Researcher: The target is archaeal prefoldin subunit alpha: MSGTSKEELYTELKALDEEVKALNSHLERIDEQLSELGSSKRVVNEFSELKKGEELRVLLSSGIYVKAELADTKNLMVNVGANVSVEKTPEEVAKILDSQLVELSGYRESLVGQMRTIIKRIEEIQKEFE

The starting minibinder is: MSKEERRLVRRALALAQLITTFYEQREILLPLLEKAAERGDPEEARMLQRIWQEIRLRFHQAFREIKEED

Here is the predicted structure of the unmutated complex.
């Protein structure tokens, strides 16, 4: 172990421990986002089975709902960023949600890969302490 | 290796390995659950769902124990 002291390895180990915690926090947030996207996709799929005039409950605020009737079965209003909404068919929305699910799942897999790299480095540090 | 160093190595490694294993198990089981639902085999789907719920429960219990060790 030329040039690397045990104090330096301990400092690196503390940094790796903090990185594990940070990655876990990221993974938790990603899982929440994936769950929200999955729920949105489920709602969009169920929407495509509804008929015009069908009664819905629309949330106004905290446990308060109003009865409403479905007016448009062809299009959903989708926020595409910057408070801009566009009309899209349920099929188009499902496709967008699928794309977002794939991208976010790929990012999650990348973070898990980073976790494997950290494990390997911790094991190497452990061997240096013998 | 000091007690503090040994504790840190053990905790960091246990936590990282626990998280990695959980996500790897999820990657295996969720496609199987999806296929069971598509085949319309409710007994298989219930069995796989029970297994997945048990994995999630054990993960959260282990995660809490590792964090509370500190």
């Amino acid at each position: 172990m030329s040039g690397t002291s045990k104090e330096e390895l301990y400092t690196e180990l503390k940094a790796l421990d903090e990185e594990v915690k940070a990655l876990n926090s990221h993974l938790e947030r990603i899982d929440e986002q994936l769950s929200e996207l999955g729920s949105s996709k489920r709602v969009v799929n169920e929407f495509s089975e509804l008929k015009k005039g069908e009664e819905l409950r629309v949330l106004l605020s905290s446990g308060i709902y109003v009865k409403a009737e479905l007016a448009d079965t062809k299009n959903l209003m989708v926020n595409v960023g910057a408070n801009v909404s566009v009309e899209k068919t349920p099929e188009e929305v499902a496709k967008i949600l699928d794309s977002q699910l794939v991208e976010l799942s790929g990012y999650r897999e990348s973070l898990v890969g980073q976790m494997r790299t950290i494990i390997k480095r911790i094991e190497e540090i452990q061997k240096e302490f013998e | 290796m000091s007690k503090e160093e040994r504790r840190l190595v053990r905790r960091a490694l246990a936590l990282a390995q626990l998280i990695t294993t959980f996500y790897e198990q999820r990657e295996i089981l969720l496609p199987l659950l999806e296929k069971a639902a598509e085949r319309g085999d409710p007994e298989e789907a219930r069995m796989l769902q029970r297994i997945w719920q048990e994995i999630r429960l054990r993960f959260h219990q282990a995660f809490r124990e590792i964090k509370e060790e500190d």

Modeller: Every structure and binding outcome here is a computational prediction, not a measurement.

Researcher: Binder R26 forms a salt bridge with target D31 but sits near the positive target R108. Weaker or stronger: the binder with R26→E?

Modeller: Stronger, as predicted, so this becomes the parent sequence. Glutamate pairs with R108 and now faces a like charge in D31. Binder T20 loses contact with target R116, and binder Y23 its hydrogen bond to D31. Avoiding repulsion from R108 may matter more than pairing with D31.

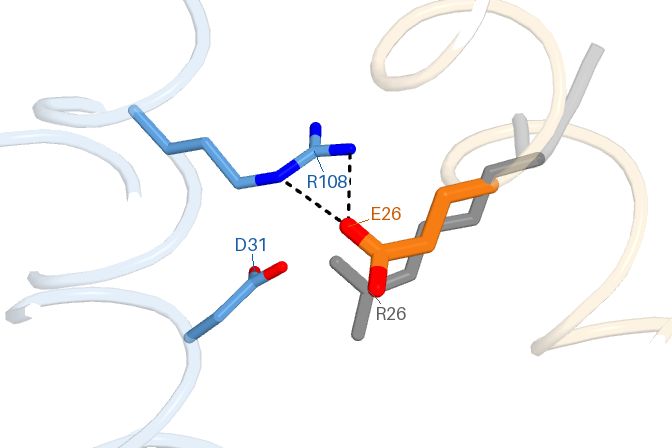
R26→E beside target D31 and R108, with the old side chain gray, the new one orange and target residues blue. Each close-up shows one of several predicted models, with close polar atoms joined by dashes; the text counts only contacts that most of the models share.

Researcher: Binder Y23 rests against target L27 and R108, with a backbone hydrogen bond to R108. Does Y23→G reduce affinity?

Modeller: Yes, predicted affinity falls sharply, so tyrosine stays. No reliable bound arrangement emerges. Glycine removes the ring and may also loosen the binder's first helix.

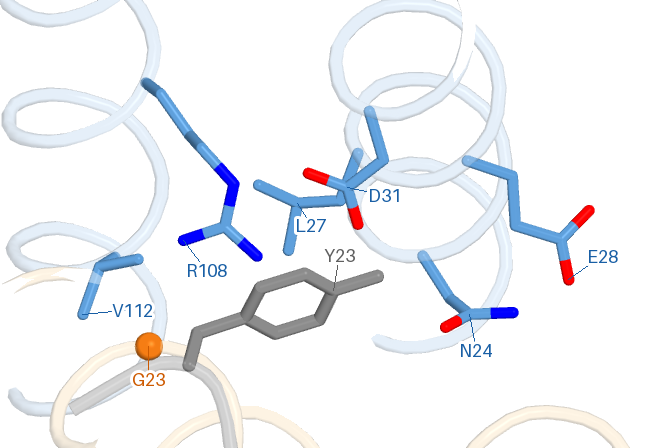
Y23→G amid target N24, L27, E28, D31, R108 and V112.

Researcher: Binder E4 hydrogen-bonds to target Y10, and binder E27 lies near the like-charged target E109. E4→Y + Y23→I + E27→L: keep or toss?

Modeller: Toss; modelled binding worsens greatly, and the binder cannot be placed with confidence. Losing Y23 again is a plausible cause, though the substitutions cannot be separated.

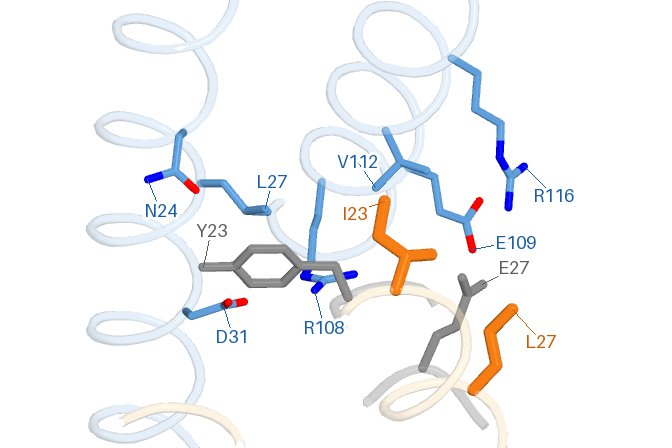
Y23→I + E27→L near target L27, D31, R108 and E109.

Researcher: F63, on the binder's second helix, touches target N24. Tell me plainly whether F63→Y helps or harms binding.

Modeller: It helps in the prediction and joins the parent sequence. Tyrosine touches the same residue. Its hydroxyl may suit that polar neighbourhood, but the contacts don't explain the gain.

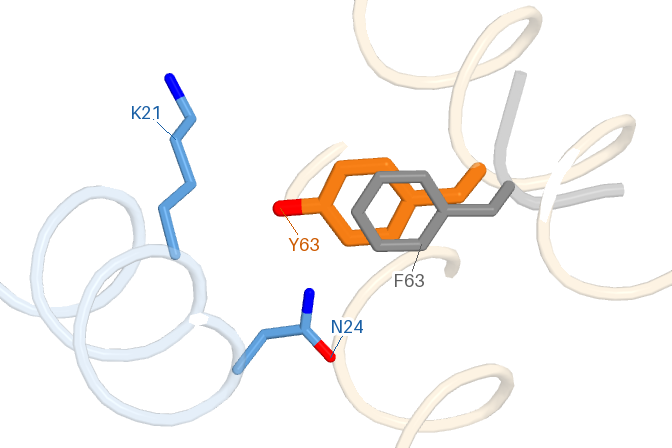
F63→Y beside target K21 and N24.

Researcher: Binder T20 only grazes target V112, M115, R116 and I119, while E4 and E27 still face target Y10 and E109. Weaker or stronger with E4→R + T20→L + E27→G?

Modeller: Predicted stronger, and all three carry forward. R4 lies against Y10, L20 settles onto R116 and I119, and G27 removes a negative charge near E109. Binder L15 gains target V20, though binder L13, A16 and Y63 lose contacts. Better hydrophobic filling and less repulsion could both contribute.

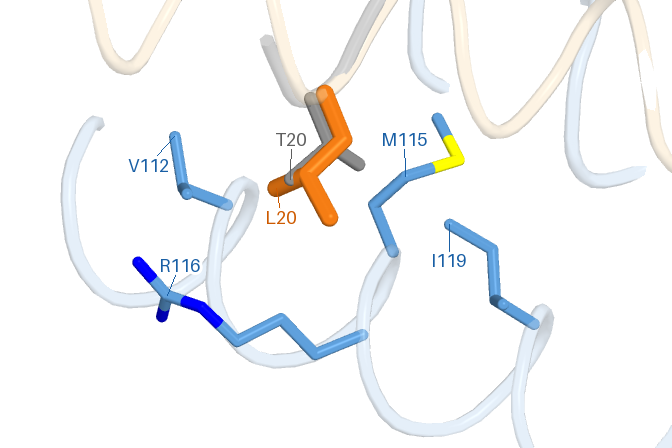
T20→L among target V112, M115, R116 and I119.

Researcher: Binder A45, on the second helix, makes no lasting target contact. Does A45→F reduce affinity?

Modeller: No, computed affinity is about the same, and the parent sequence stands. Phenylalanine doesn't engage the target either, presumably being too distant.

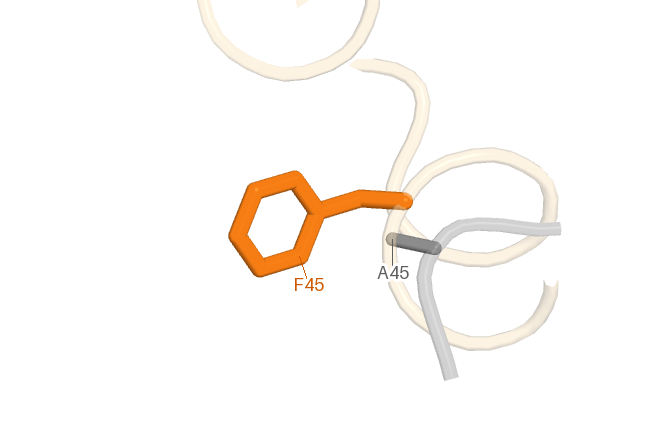
A45→F, with no target residue close enough to draw.

Researcher: Binder R4 contacts target Y10, and binder L15 contacts target V20 and K21. R4→Q + L15→A: keep or toss?

Modeller: Toss; predicted binding worsens. Q4 only brushes Y10, and A15 has no stable contact. Both side chains are shorter, so lost packing at either could be responsible.

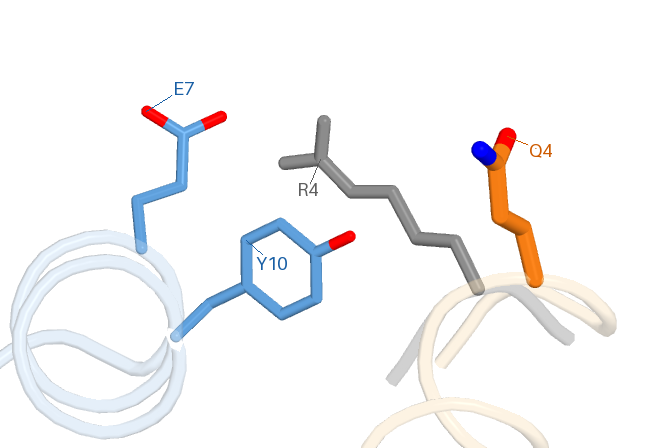
R4→Q near target E7 and Y10.

Researcher: Near R4, binder L8 nestles among target Y10, L13, K14 and D17, and binder A12 also meets D17. Does R4→K + L8→F + A12→Y help or harm?

Modeller: It harms modelled binding badly and is dropped. K4 loses Y10 and F8 merely skims it, although Y12 reaches target L13 and D17. The aromatic rings may be too bulky where the helices approach closely.

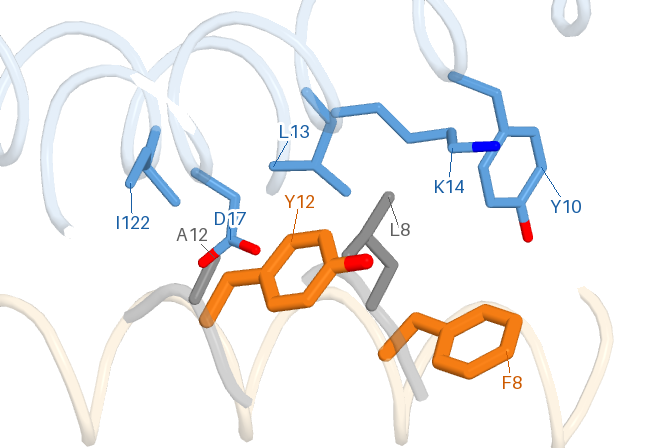
L8→F + A12→Y with target Y10, L13, K14, D17 and I122.

Researcher: Binder L20 contacts target R116 and I119, while Y23, still against target L27 and R108, now hydrogen-bonds to the backbone of target E28. Weaker or stronger with L8→V + L20→Y + Y23→L?

Modeller: Much weaker by prediction, so the parent sequence remains. Y20 adds packing and a hydrogen bond to R116, but binder E24 loses its salt bridge there. V8 no longer reaches target K14 or D17, and L23 gives up the E28 bond. The losses apparently outweigh the gains.

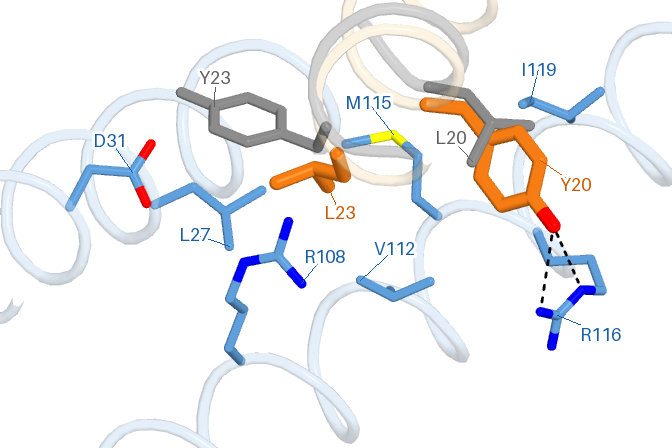
L20→Y + Y23→L near target L27, R108, V112, M115, R116 and I119.

Researcher: Binder E5 lies against target Y10 and F129. Does E5→Y reduce affinity?

Modeller: No, predicted affinity hardly moves, and E5 stays. Tyrosine adds target L13, but binder M1 and V9 lose F129, which may cancel the benefit.

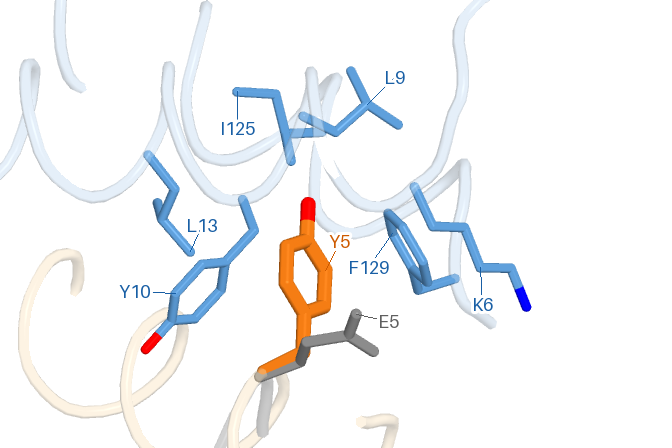
E5→Y beside target Y10, L13 and F129.

Researcher: Binder V9 touches target L13, Q126 and F129, and E26 pairs with target R108. V9→M + E26→N: keep or toss?

Modeller: Either; computed binding is essentially unaffected, so the parent sequence is retained. M9 additionally reaches target I125, and N26 trades the salt bridge for a hydrogen bond to target D31. The earlier gain at 26 may thus owe much to removing arginine, unless methionine masks a loss.

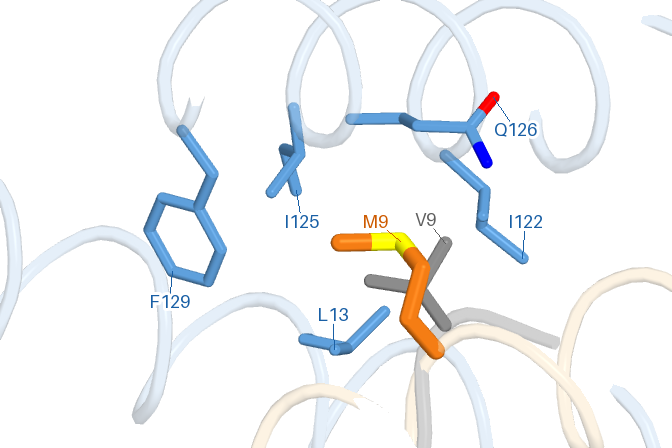
V9→M among target L13, I122, I125, Q126 and F129.

Researcher: Binder M1 shares target F129 with V9, and R4 meets target Y10. Tell me plainly whether M1→I + R4→E + V9→Y helps or harms.

Modeller: It harms predicted binding severely, leaving no trustworthy pose, and is discarded. Earlier designs accommodated E4, so I suspect crowding by Y9 or the loss of M1.

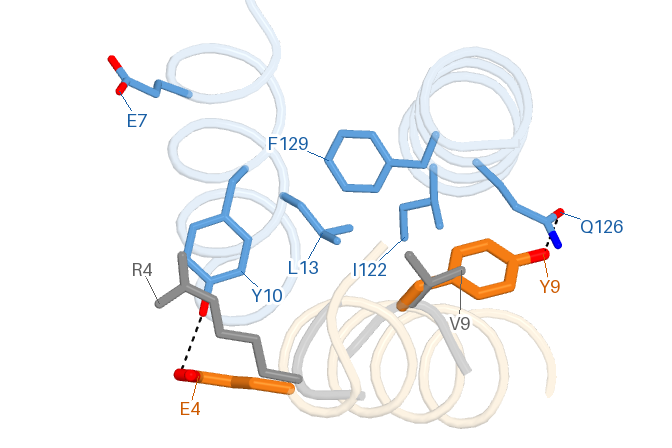
R4→E + V9→Y near target Y10, L13, Q126 and F129.

Researcher: The binder's own L13 sits against target I122 and E123. Weaker or stronger with L13→F?

Modeller: Weaker in the model, so leucine stays. The ring keeps both partners, but binder R4, L8 and L15 lose target Y10, D17 and V20, respectively. Extra bulk probably shifts the helix.

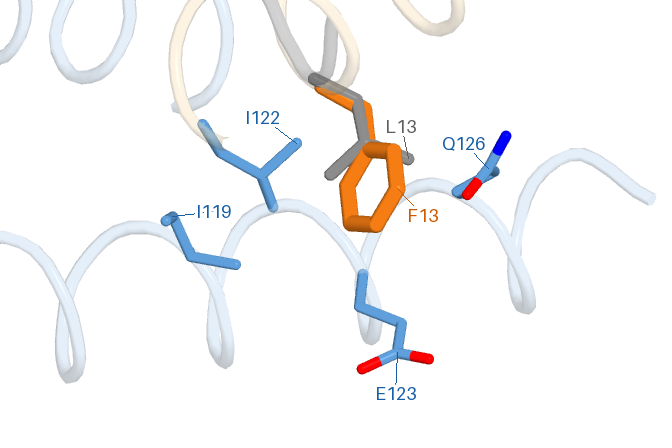
L13→F beside target I119, I122, E123 and Q126.

Researcher: Binder R11 forms a salt bridge with target D17, near the like-charged target K21, and binder E24 forms one with target R116. Does R4→K + R11→W + E24→D reduce affinity?

Modeller: Yes, expected affinity drops steeply, and the mutant is set aside. Without a dependable pose the cause is uncertain, but tryptophan cannot form the D17 bridge, and aspartate may fall short of R116.

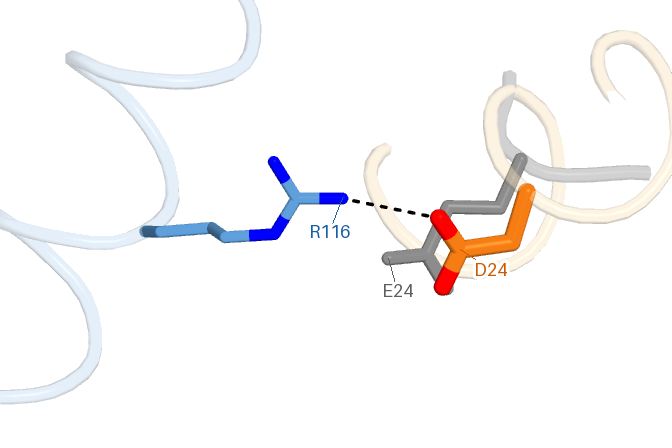
E24→D beside target R116.

Researcher: With binder E5 still on target Y10 and F129, and E24 paired with R116, keep or toss E5→L + E24→G?

Modeller: Toss; modelled binding worsens. L5 adds target L9 and L13, while binder M1 and V9 lose F129. A similar trade was neutral with tyrosine, which points tentatively to G24: it loses the salt bridge and may destabilize the helix.

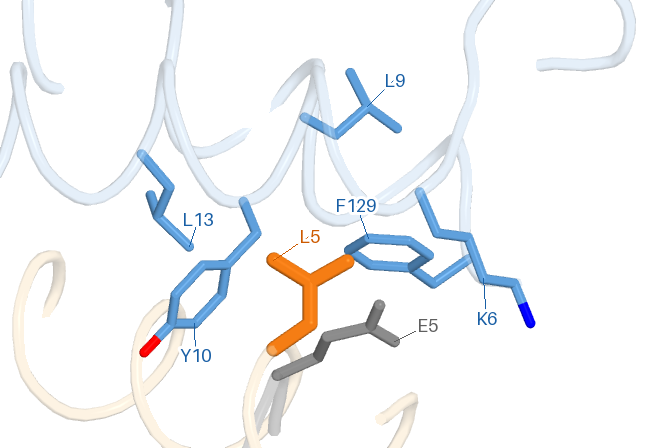
E5→L among target K6, L9, Y10, L13 and F129.

Researcher: Binder Y23 contacts target L27, E28 and R108, while binder F59 just brushes target N24. Does Y23→W + F59→Q help or harm?

Modeller: It harms predicted binding greatly and isn't kept. W23 hydrogen-bonds to N24 and lies against target L27, E28 and D31, while Q59 has no lasting contact. Farther away, binder R4 loses target Y10, and L8 loses target K14 and D17. The larger ring may tilt the binder, or losing F59 may disturb its fold.

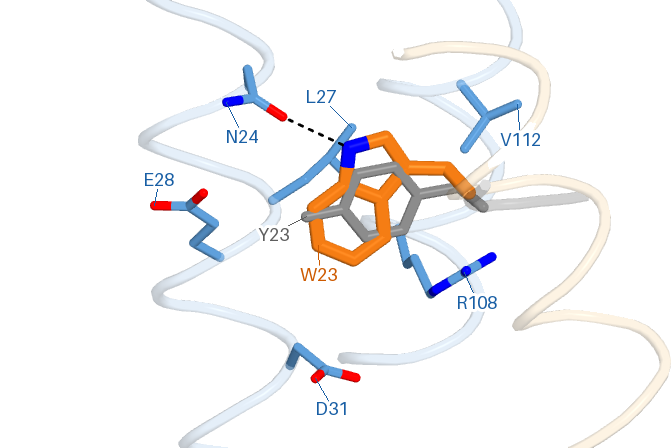
Y23→W amid target N24, L27, E28, D31, R108 and V112.

Researcher: Binder Q17 touches target I119, and binder I19 touches target N24 and M115. Weaker or stronger with Q17→R + I19→V?

Modeller: Predicted stronger, and both are kept. R17 forms a salt bridge with target E123, and V19 retains isoleucine's partners. Binder L13, A16 and Y63 regain target I119, M115 and N24, respectively. The charge pair, the smaller valine or both may seat the helix better.

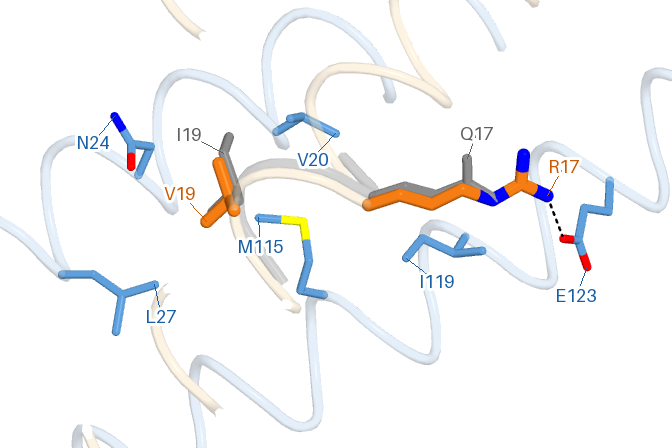
Q17→R + I19→V near target N24, M115, I119 and E123.

Researcher: Which design is best overall?

Modeller: That mutant, carrying E4→R + Q17→R + I19→V + T20→L + R26→E + E27→G + F63→Y. It is predicted to bind far better than the start, with a confidently modelled interface. Its sequence is: MSKRERRLVRRALALARLVLTFYEQEGILLPLLEKAAERGDPEEARMLQRIWQEIRLRFHQAYREIKEED

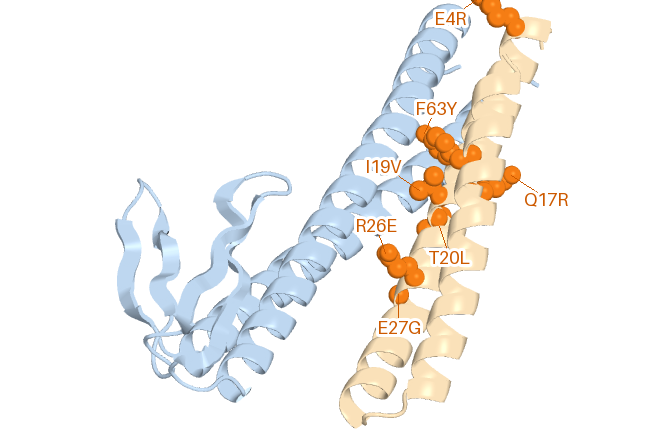
The final complex, with the target pale blue, the binder pale orange and side chains that differ from the start as orange spheres.

Researcher: What does this target want from a binder?

Modeller: The predictions favor a helix with a closely fitted hydrophobic face: binder L8 against target Y10 and L13, binder L13 and L20 around target I119, binder L15 beside target K21, and compact residues at 12, 16 and 19. They favor tyrosine at 23, against target L27, and at 63, beside target N24. Around that face, binder R11, R17, E24 and E26 complement target D17, E123, R116 and R108, respectively, though the bridge at 26 looks replaceable.

They disfavor replacing binder Y23, putting aromatic bulk at 8, 9, 12 or 13, and shortening L15 or E24. Only Y23→G and L13→F isolate such effects; the other warnings rest on combined substitutions. Extra local contacts bring no reliable predicted gain when the rest of the helix loses its fit.